# Mutating a minibinder against peroxiredoxin

The target is a peroxiredoxin from Actinomycetota.

Target sequence: MTSLAVIFASADLQRLYTGLSLLVSAAAEGRGARRLVTFGALRVLVDDGLERRALEPGATPDLSSKGRMIFARSLVELRDTAATLEHCRLQACSAAVQTTGVPSDEVARHLDGVTSTPRFLREVAGAQLVVV

Starting binder sequence: NETLRLLDAKFERNQRQYGHFRGDLEEMENDPNASKDHIEEARRILRRHKRLMKEFREARKEEDVEEMRRLIRMFRRLVTKLAKIVYLYRKSQ

Predicted structure:
């Protein structure tokens, strides 16, 4: 059973949704799942106002008003779920935390802690890797 | 105290997660095609989750860091079970 690793490099909300959905699905199916949140994605994923951000019409131009409401609620639920699951680690990259200055309690509110690139590489050896 | 702030932040996330699952359960309860067994299991887990949140608040008053950490681990187990139930429900849609 191959574990899944996802790197979140983009601030694009639909890409973030896709990566989070993959992780939650993999974990629910009994696959180990790991991910690393990098620079652009970090500020978006730790945003207390993520649902409001996702409701802005320009954030998801392909969706109707109704679709945007469903998307925004689901995005927040996926983030919180991915950060909490026992078989899933949604972690910030330490370099991203240092450069953005995001406080550690803000990371803990929305993500499952901090890791480094060397530690992440060791932990995901042999995993299926996805970058979004 | 940095440790207490980090544990408080994790509990805040857990409170949001409880709210998410309450909404998911309500959706399942209103869907005639949803598994009755899964609905009952989710109800049982959410009742336990709510009781453990009360225990966390008591441990916080005493600044009992060990008990707070233990409860956070239990929350993760309960969320994992709930997330699987919700995943199966949505997969069946």
């Amino acid at each position: 059973m191959t574990s899944l690793a996802v790197i979140f490099a983009s601030a694009d909300l639909q890409r973030l949704y896709t990566g989070l959905s993959l992780l939650v699905s993999a974990a629910a199916e009994g696959r180990g799942a790991r991910r690393l949140v990098t620079f652009g994605a970090l500020r978006v994923l730790v945003d207390d106002g993520l649902e409001r951000r996702a409701l802005e019409p320009g954030a998801t131009p392909d969706l109707s008003s109704k679709g945007r409401m469903i998307f925004a609620r689901s995005l927040v639920e996926l983030r919180d779920t991915a950060a909490t699951l026992e078989h899933c680690r949604l972690q910030a990259c330490s370099a991203a935390v240092q450069t953005t200055g995001v406080p550690s309690d803000e990371v803990a509110r929305h993500l499952d802690g901090v890791t480094s690139t060397p530690r992440f590489l060791r932990e995901v050896a042999g995993a299926q890797l996805v970058v979004v | 105290n940095e440790t207490l702030r980090l544990l408080d932040a994790k509990f805040e996330r857990n409170q949001r997660q409880y709210g998410h699952f309450r909404g998911d359960l309500e959706e399942m309860e209103n869907d005639p095609n949803a598994s009755k067994d899964h609905i009952e299991e989710a109800r049982r887990i959410l009742r336990r989750h709510k009781r453990l949140m009360k225990e966390f608040r008591e441990a916080r008053k005493e600044e009992d860091v060990e008990e707070m950490r233990r409860l956070i681990r239990m929350f993760r187990r309960l969320v994992t079970k709930l997330a699987k139930i919700v995943y199966l429900y949505r997969k069946s849609q």

All structures and binding changes here are computational predictions rather than experimental observations.

## R16N and K84Y

Q: Is the binder with R16N and K84Y predicted to have higher, lower or unchanged affinity?

A: Much lower predicted affinity. Binder R16, on helix 1, forms a salt bridge with target D80 and hydrogen bonds to target H110 and the R109 backbone, while binder K84 only grazes target A28. The candidate cannot be placed reliably on the target. Short, neutral asparagine probably cannot replace arginine, though K84Y may share the blame. The starting binder remains the working design.

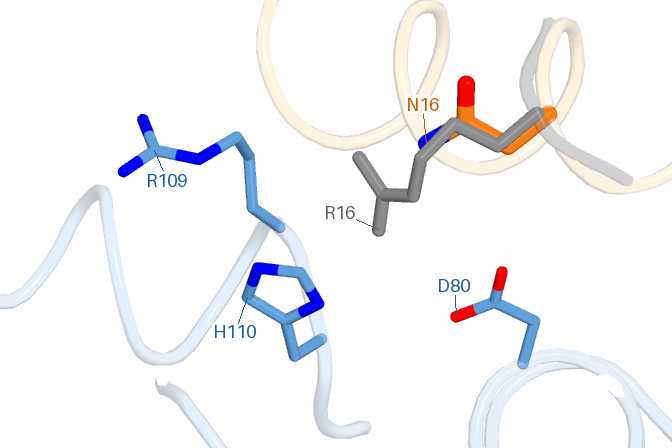
R16N near target D80, R109 and H110, with the old side chain gray, the new one orange and target residues blue. Throughout, dashed lines are the polar contacts of just the one model drawn; the discussion ignores those that don't recur across predictions.

## D24H and T80S

Q: Is it fair to expect D24H with T80S to outperform the working design?

A: No, predicted binding is on par. Binder D24 sits near the like-charged target E77, whereas histidine packs against that glutamate and hydrogen bonds to it. On binder helix 3, serine keeps threonine's hydroxyl and its bond to the target E86 backbone. Binder H20 loses packing against target D80, perhaps offsetting any gain. Neither mutation is kept.

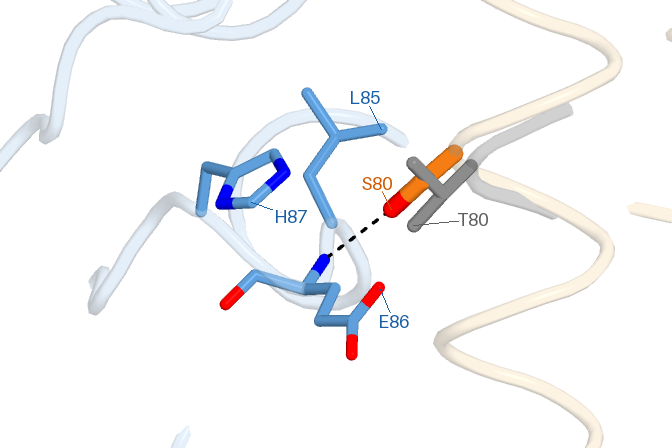
T80S beside target L85, E86 and H87.

## N14L and D24N

Q: In which direction, if any, do N14L and D24N move predicted binding?

A: Upward: predicted binding improves. Binder position 14, previously without a steady partner, now brushes target T84, and binder N24 lightly touches target E77 without repelling it. Charge relief may help, but D24H also removes that charge with no net gain, so leucine may matter too. Both mutations enter the working design.

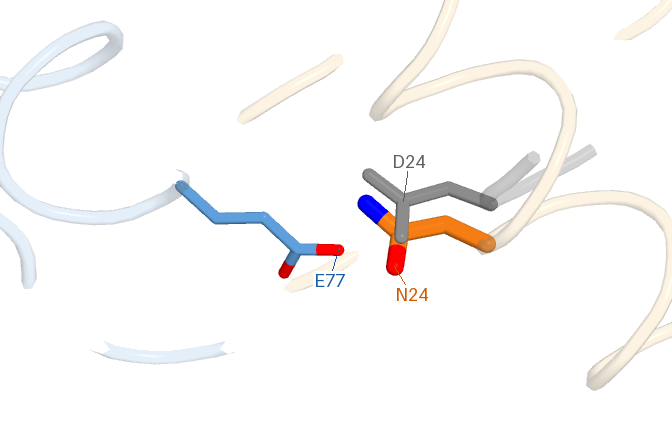
D24N beside target E77.

## F75M and T80S

Q: Are F75M and T80S likely to hurt the interaction?

A: No, it is predicted to stay about the same. Binder position 75 makes no lasting target contact as phenylalanine or methionine. Binder S80 again preserves the bond to the target E86 backbone, suggesting that threonine's methyl group is dispensable. The working design is unchanged.

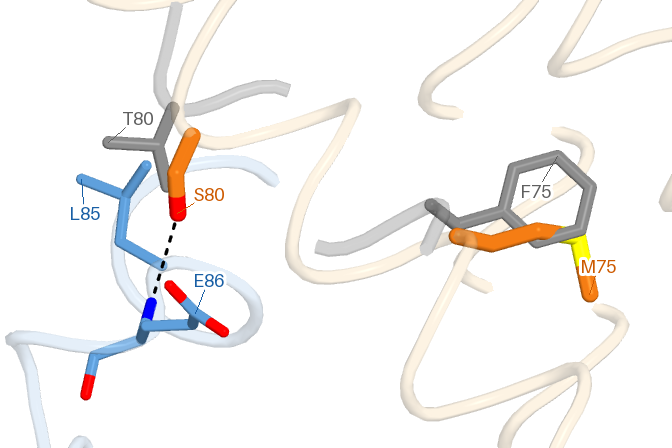
T80S and F75M, with target L85 and E86.

## R13Y and A83I

Q: Do R13Y and A83I enhance modelled binding?

A: No, they greatly reduce modelled binding. Binder R13 hydrogen bonds to the backbone of target A108 and L111 and forms a salt bridge with target D112. Tyrosine still packs here and bonds to target H110, but loses those links. Binder I83 adds packing against target V24, A28, T81 and L85, where alanine makes little contact. Extra packing apparently cannot replace arginine's polar network, although neither mutation is tested alone. Both are dropped.

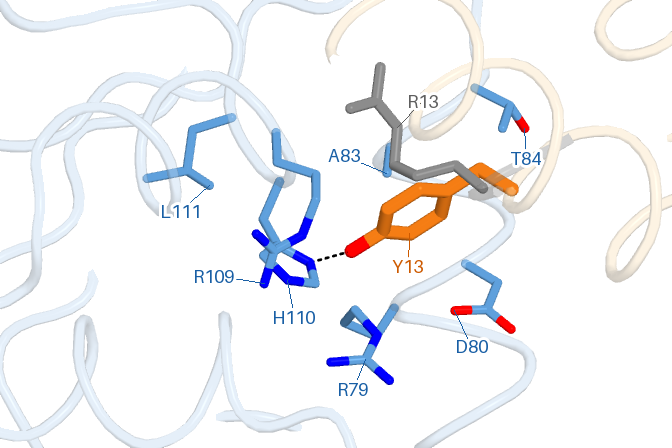
R13Y among target D80, A83, T84, R109, H110 and L111.

## R76Y and T80I

Q: Is the candidate with R76Y and T80I expected to lose affinity?

A: Yes, the predicted loss is large. Binder R76 packs against target T84, bonds to the target L85 backbone and pairs with target D112. Tyrosine lacks its charge, and isoleucine lacks the hydroxyl that binder T80 offers the target E86 backbone. Either could explain why no dependable bound structure emerges. Neither is kept.

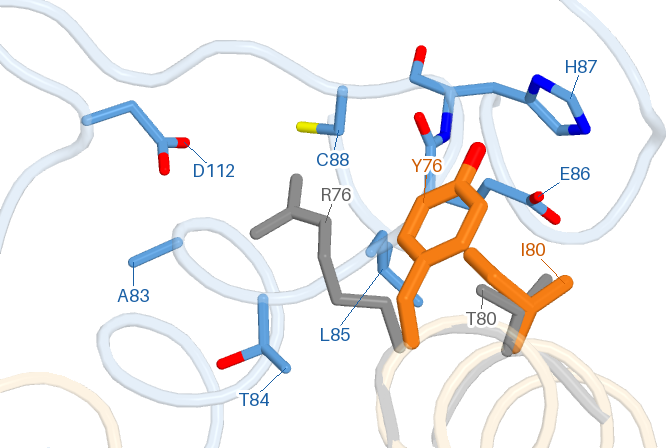
R76Y and T80I overlaid on the earlier design's pose, near target T84, L85, E86 and D112.

## R76N

Q: Do the predictions class R76N as affinity-enhancing, affinity-reducing or neutral?

A: Affinity-reducing, by prediction. Asparagine only skims target T84 and E86, giving up arginine's bonds to target L85 and D112. Binder R13 also loses its salt bridge to target D112. This single mutation suggests that position 76 needs reach and positive charge, and the arginine stays.

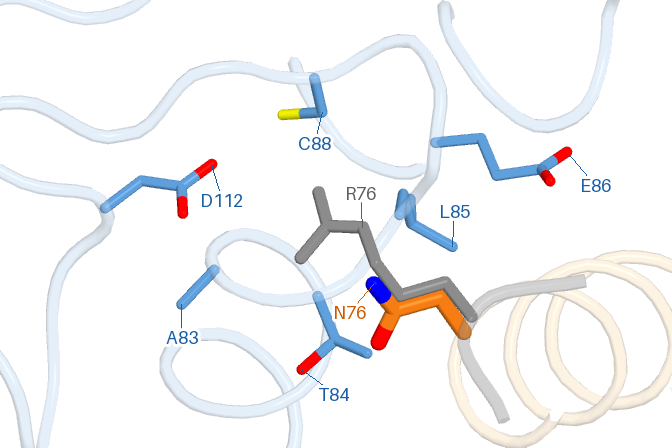
R76N near target T84, L85, E86 and D112.

## H20Y and T80D

Q: Can H20Y with T80D be expected to outperform the working design?

A: No, their computed binding is comparable. Like histidine, binder Y20 lies against target V76, E77 and D80 and hydrogen bonds to the last, so either polar ring seems to fit. Binder D80 trades threonine's bond to the target E86 backbone for packing against target L85. Neither mutation is carried forward.

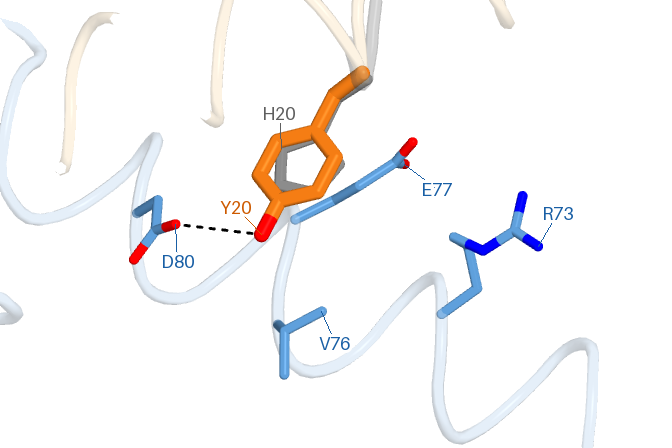
H20Y beside target R73, V76, E77 and D80.

## A9M and R77Y

Q: Which way, if at all, does predicted binding shift with A9M and R77Y?

A: Downward: predicted binding deteriorates sharply. Binder A9 nestles against target A108 and R109, and binder R77 forms a salt bridge with target E86. Methionine may crowd the first site, while tyrosine removes a charge from the second. With no trustworthy placement for the candidate, the cause remains uncertain. Both are discarded.

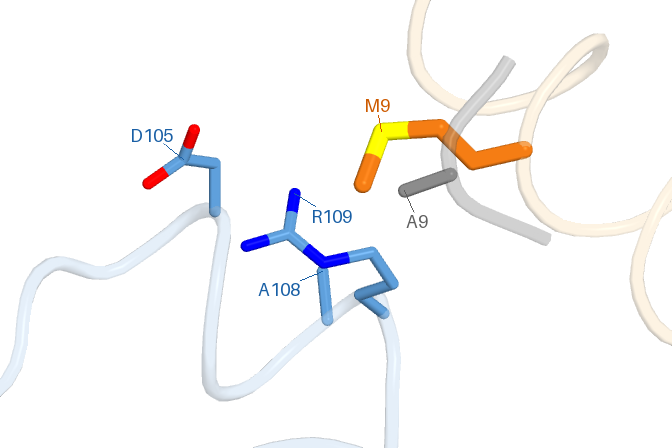
A9M near target D105, A108 and R109.

## R13S and V79F

Q: Would R13S with V79F be likely to hurt the interaction?

A: Yes, it is predicted to weaken. Serine reduces the broad network of binder R13 to a hydrogen bond with the target R109 backbone. Binder F79 rests against target T84, just as valine does. Losing arginine's reach seems the likelier cause, and the working design stands.

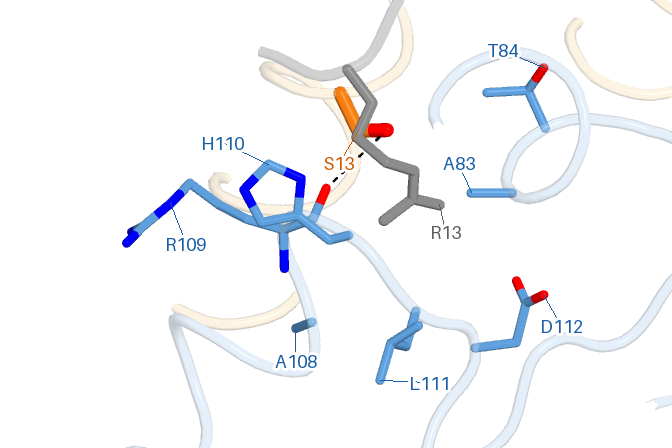
R13S with target A83, A108, R109, H110, L111 and D112.

## K84I and Y87N

Q: Are K84I and Y87N predicted to enhance binding?

A: No, predicted binding falls steeply. Binder Y87 covers target S25, A28 and E29 and hydrogen bonds to that glutamate, whereas binder K84 hardly reaches target A28. The candidate has no convincing bound arrangement. Losing the broad aromatic ring is a plausible cause, though K84I may contribute. Neither is retained.

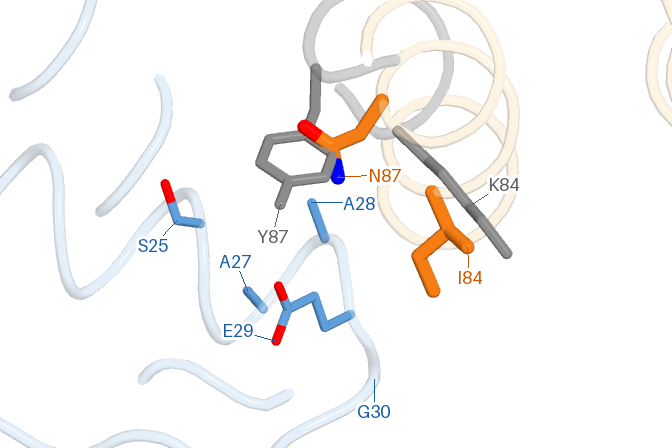
Y87N and K84I near target S25, A28 and E29.

## R13H

Q: Does R13H cost the binder any predicted affinity?

A: Yes, predicted affinity drops. Histidine hydrogen bonds to target T84 and the backbone of target D80 and R109, but forfeits arginine's links to target A108, L111 and D112. A shorter, mostly neutral side chain seems a poor substitute even when it finds new partners. Binder R13 stays.

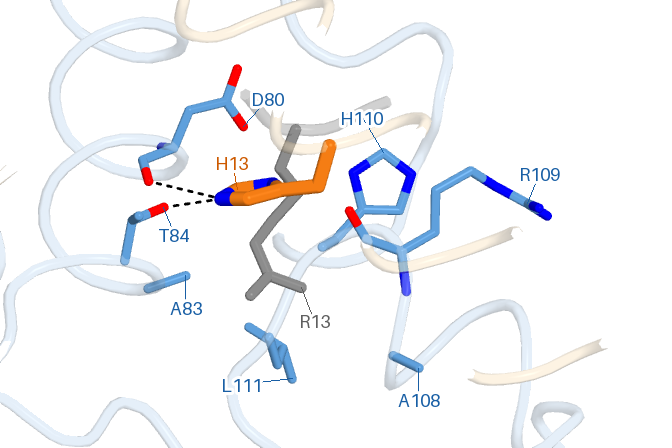
R13H among target D80, T84, A108, R109 and L111.

## T3I and S35D

Q: Is T3I with S35D computed to raise affinity, lower it or leave it alone?

A: It raises computed affinity. Neither binder position, 3 on helix 1 or 35 in a loop, steadily touches the target before or after. Elsewhere, binder R5 and A9 gain contacts with target D105, and binder K10 takes over from R13 in pairing with target D112. The effect may be indirect, since the mutated residues' own contacts don't explain it. Both join the working design.

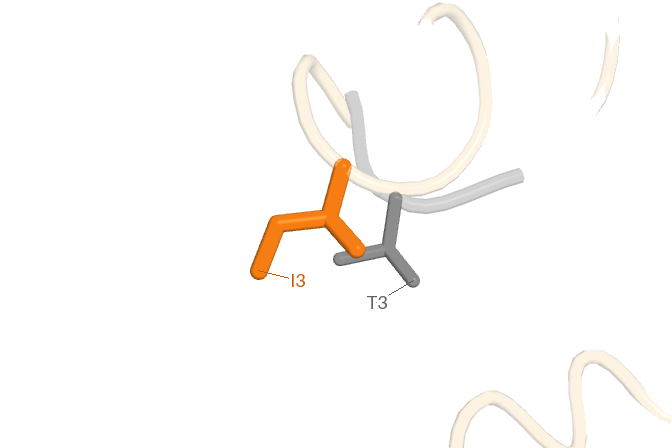
T3I, with no target residue close enough to draw.

## A9L and R76Y

Q: Is it fair to say that A9L with R76Y outperforms the working design in predicted binding?

A: No, it is predicted to underperform badly. Binder A9 fits against target D105, A108 and R109, but leucine keeps only A108. Binder Y76 retains packing against target T84 and E86 while losing arginine's bonds to the target L85 and C88 backbone and its salt bridge to target D112. Both crowding and lost polar contacts may contribute. Neither mutation is kept.

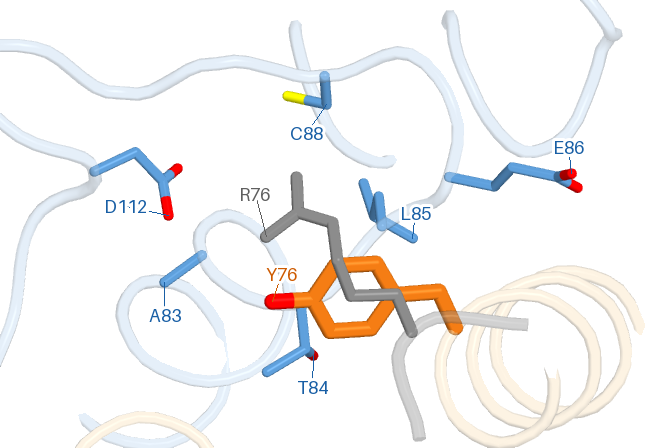
R76Y near target T84, L85, E86, C88 and D112.

## T80R

Q: In what direction, if any, does T80R change modelled binding?

A: Modelled binding goes steeply downward. Arginine leans on target L85 instead of bonding to the target E86 backbone, and the salt bridges from binder R5 and K10 disappear. T80D loses the same hydrogen bond in a candidate that holds level, so arginine's bulk or positive charge is the likelier problem. Binder T80 remains.

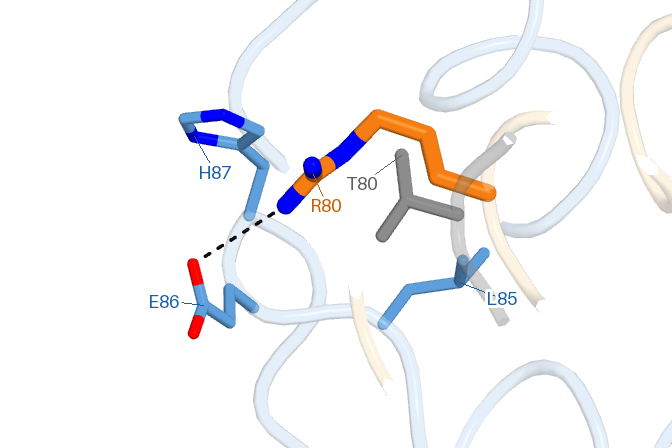
T80R beside target L85, E86 and H87.

## Q17N

Q: Is Q17N likely to hurt the interaction?

A: No, it is predicted to help greatly. Binder Q17 packs against target D80 and T81 and hydrogen bonds to the latter. Asparagine, one methylene shorter, instead bonds to the target D80 backbone and to target T84, which it also packs against. The same amide group seems better positioned on a shorter, less flexible arm. Q17N enters the working design.

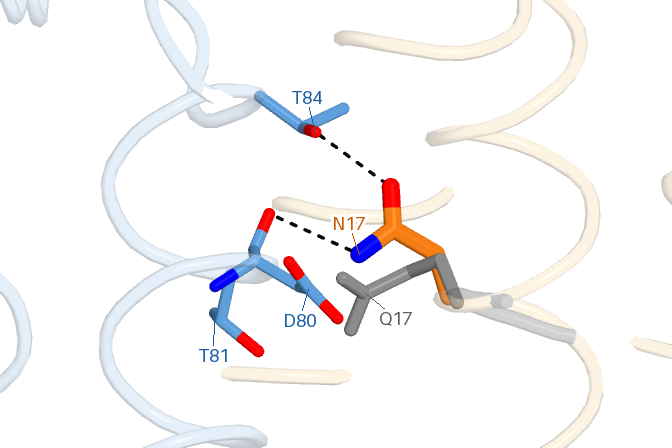
Q17N beside target D80, T81 and T84.

## E2Q and H20N

Q: Do E2Q and H20N enhance computed binding?

A: No, computed binding is far weaker. Binder position 2 only brushes target S104 either way. Binder N20 keeps histidine's contact with target E77 but loses target V76 and D80, and binder E12 loses its salt bridge to target R109. Given that tyrosine appears tolerated at position 20, the missing ring is the main suspect. Both mutations are dropped.

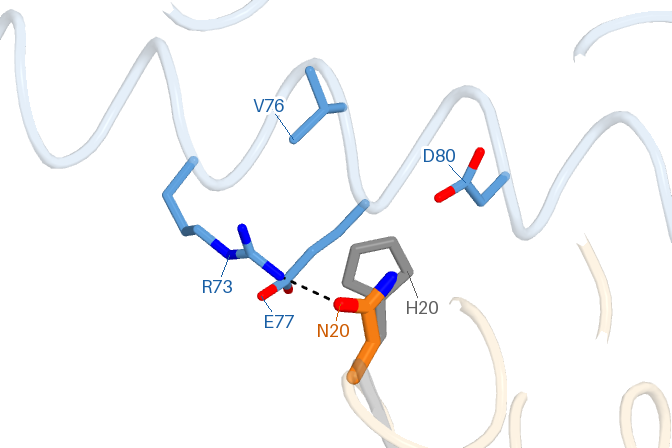
H20N near target R73, V76, E77 and D80.

## M74K and K91L

Q: Is the candidate with M74K and K91L expected to lose affinity?

A: No, predicted affinity is preserved. Neither binder position has a steady target partner before or after, which probably explains why exchanging hydrophobic and charged side chains matters so little. The working design stays as it is.

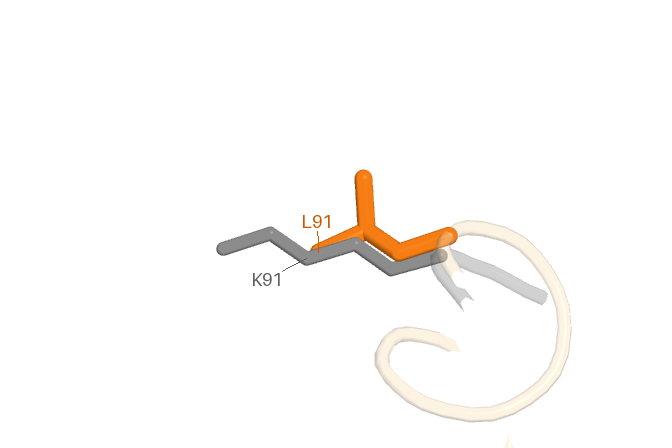
K91L, with no target residue near enough to show.

## L6A and R16E

Q: Do the predictions class L6A with R16E as enhancing, reducing or neutral for affinity?

A: Strongly reducing, according to the predictions. Alanine shortens binder L6, which lies against target S104 and D105. Glutamate reverses the charge of binder R16 and would probably repel its partner, target D80. No reliable complex is modelled, and the two effects cannot be separated. Neither mutation is kept.

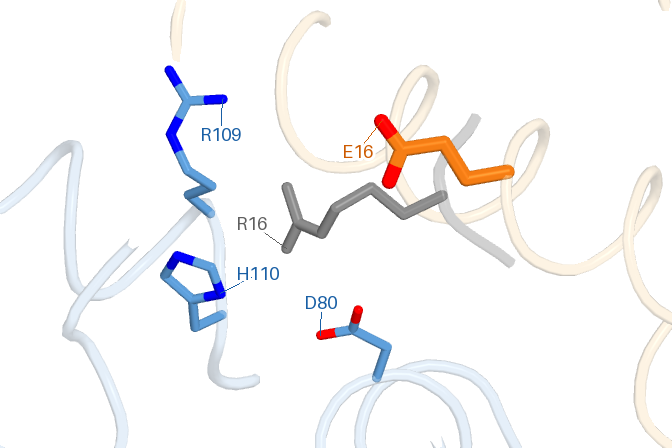
R16E near target D80, R109 and H110.

## What this target wants from a binder

The best design carries T3I, N14L, Q17N, D24N and S35D. It has a confidently modelled interface and is predicted to bind far better than the start.

Final sequence: NEILRLLDAKFERLQRNYGHFRGNLEEMENDPNADKDHIEEARRILRRHKRLMKEFREARKEEDVEEMRRLIRMFRRLVTKLAKIVYLYRKSQ

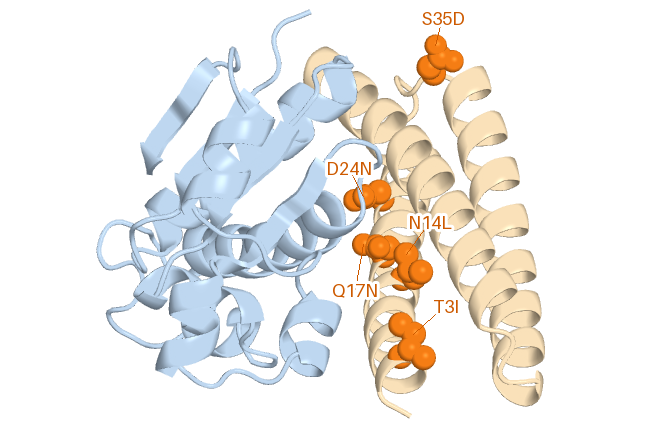
The final complex, with the target pale blue, the binder pale orange and side chains that differ from the start as orange spheres.

The predictions favor arginines at binder positions 13, 16 and 76, where long, positive side chains reach the target's backbone and its acidic D80 and D112. Single mutations support this at 13 and 76, while the evidence at 16 comes only from pairs. They also favor asparagine at binder position 17, the clearest individual gain, linking target D80 and T84.

Around that core, the favored binder has small alanine at 9, a polar ring at 20 and tyrosine at 87, and it retains leucine at 6, though all of these are changed only in pairs. Threonine or serine suits position 80. N14L with D24N, and T3I with S35D, improve predicted binding as pairs, with individual credit unresolved.

The predictions argue against replacing the three arginines or adding another at binder position 80 and, more tentatively, against enlarging position 9 or trading the rings at 20 and 87 for small amides.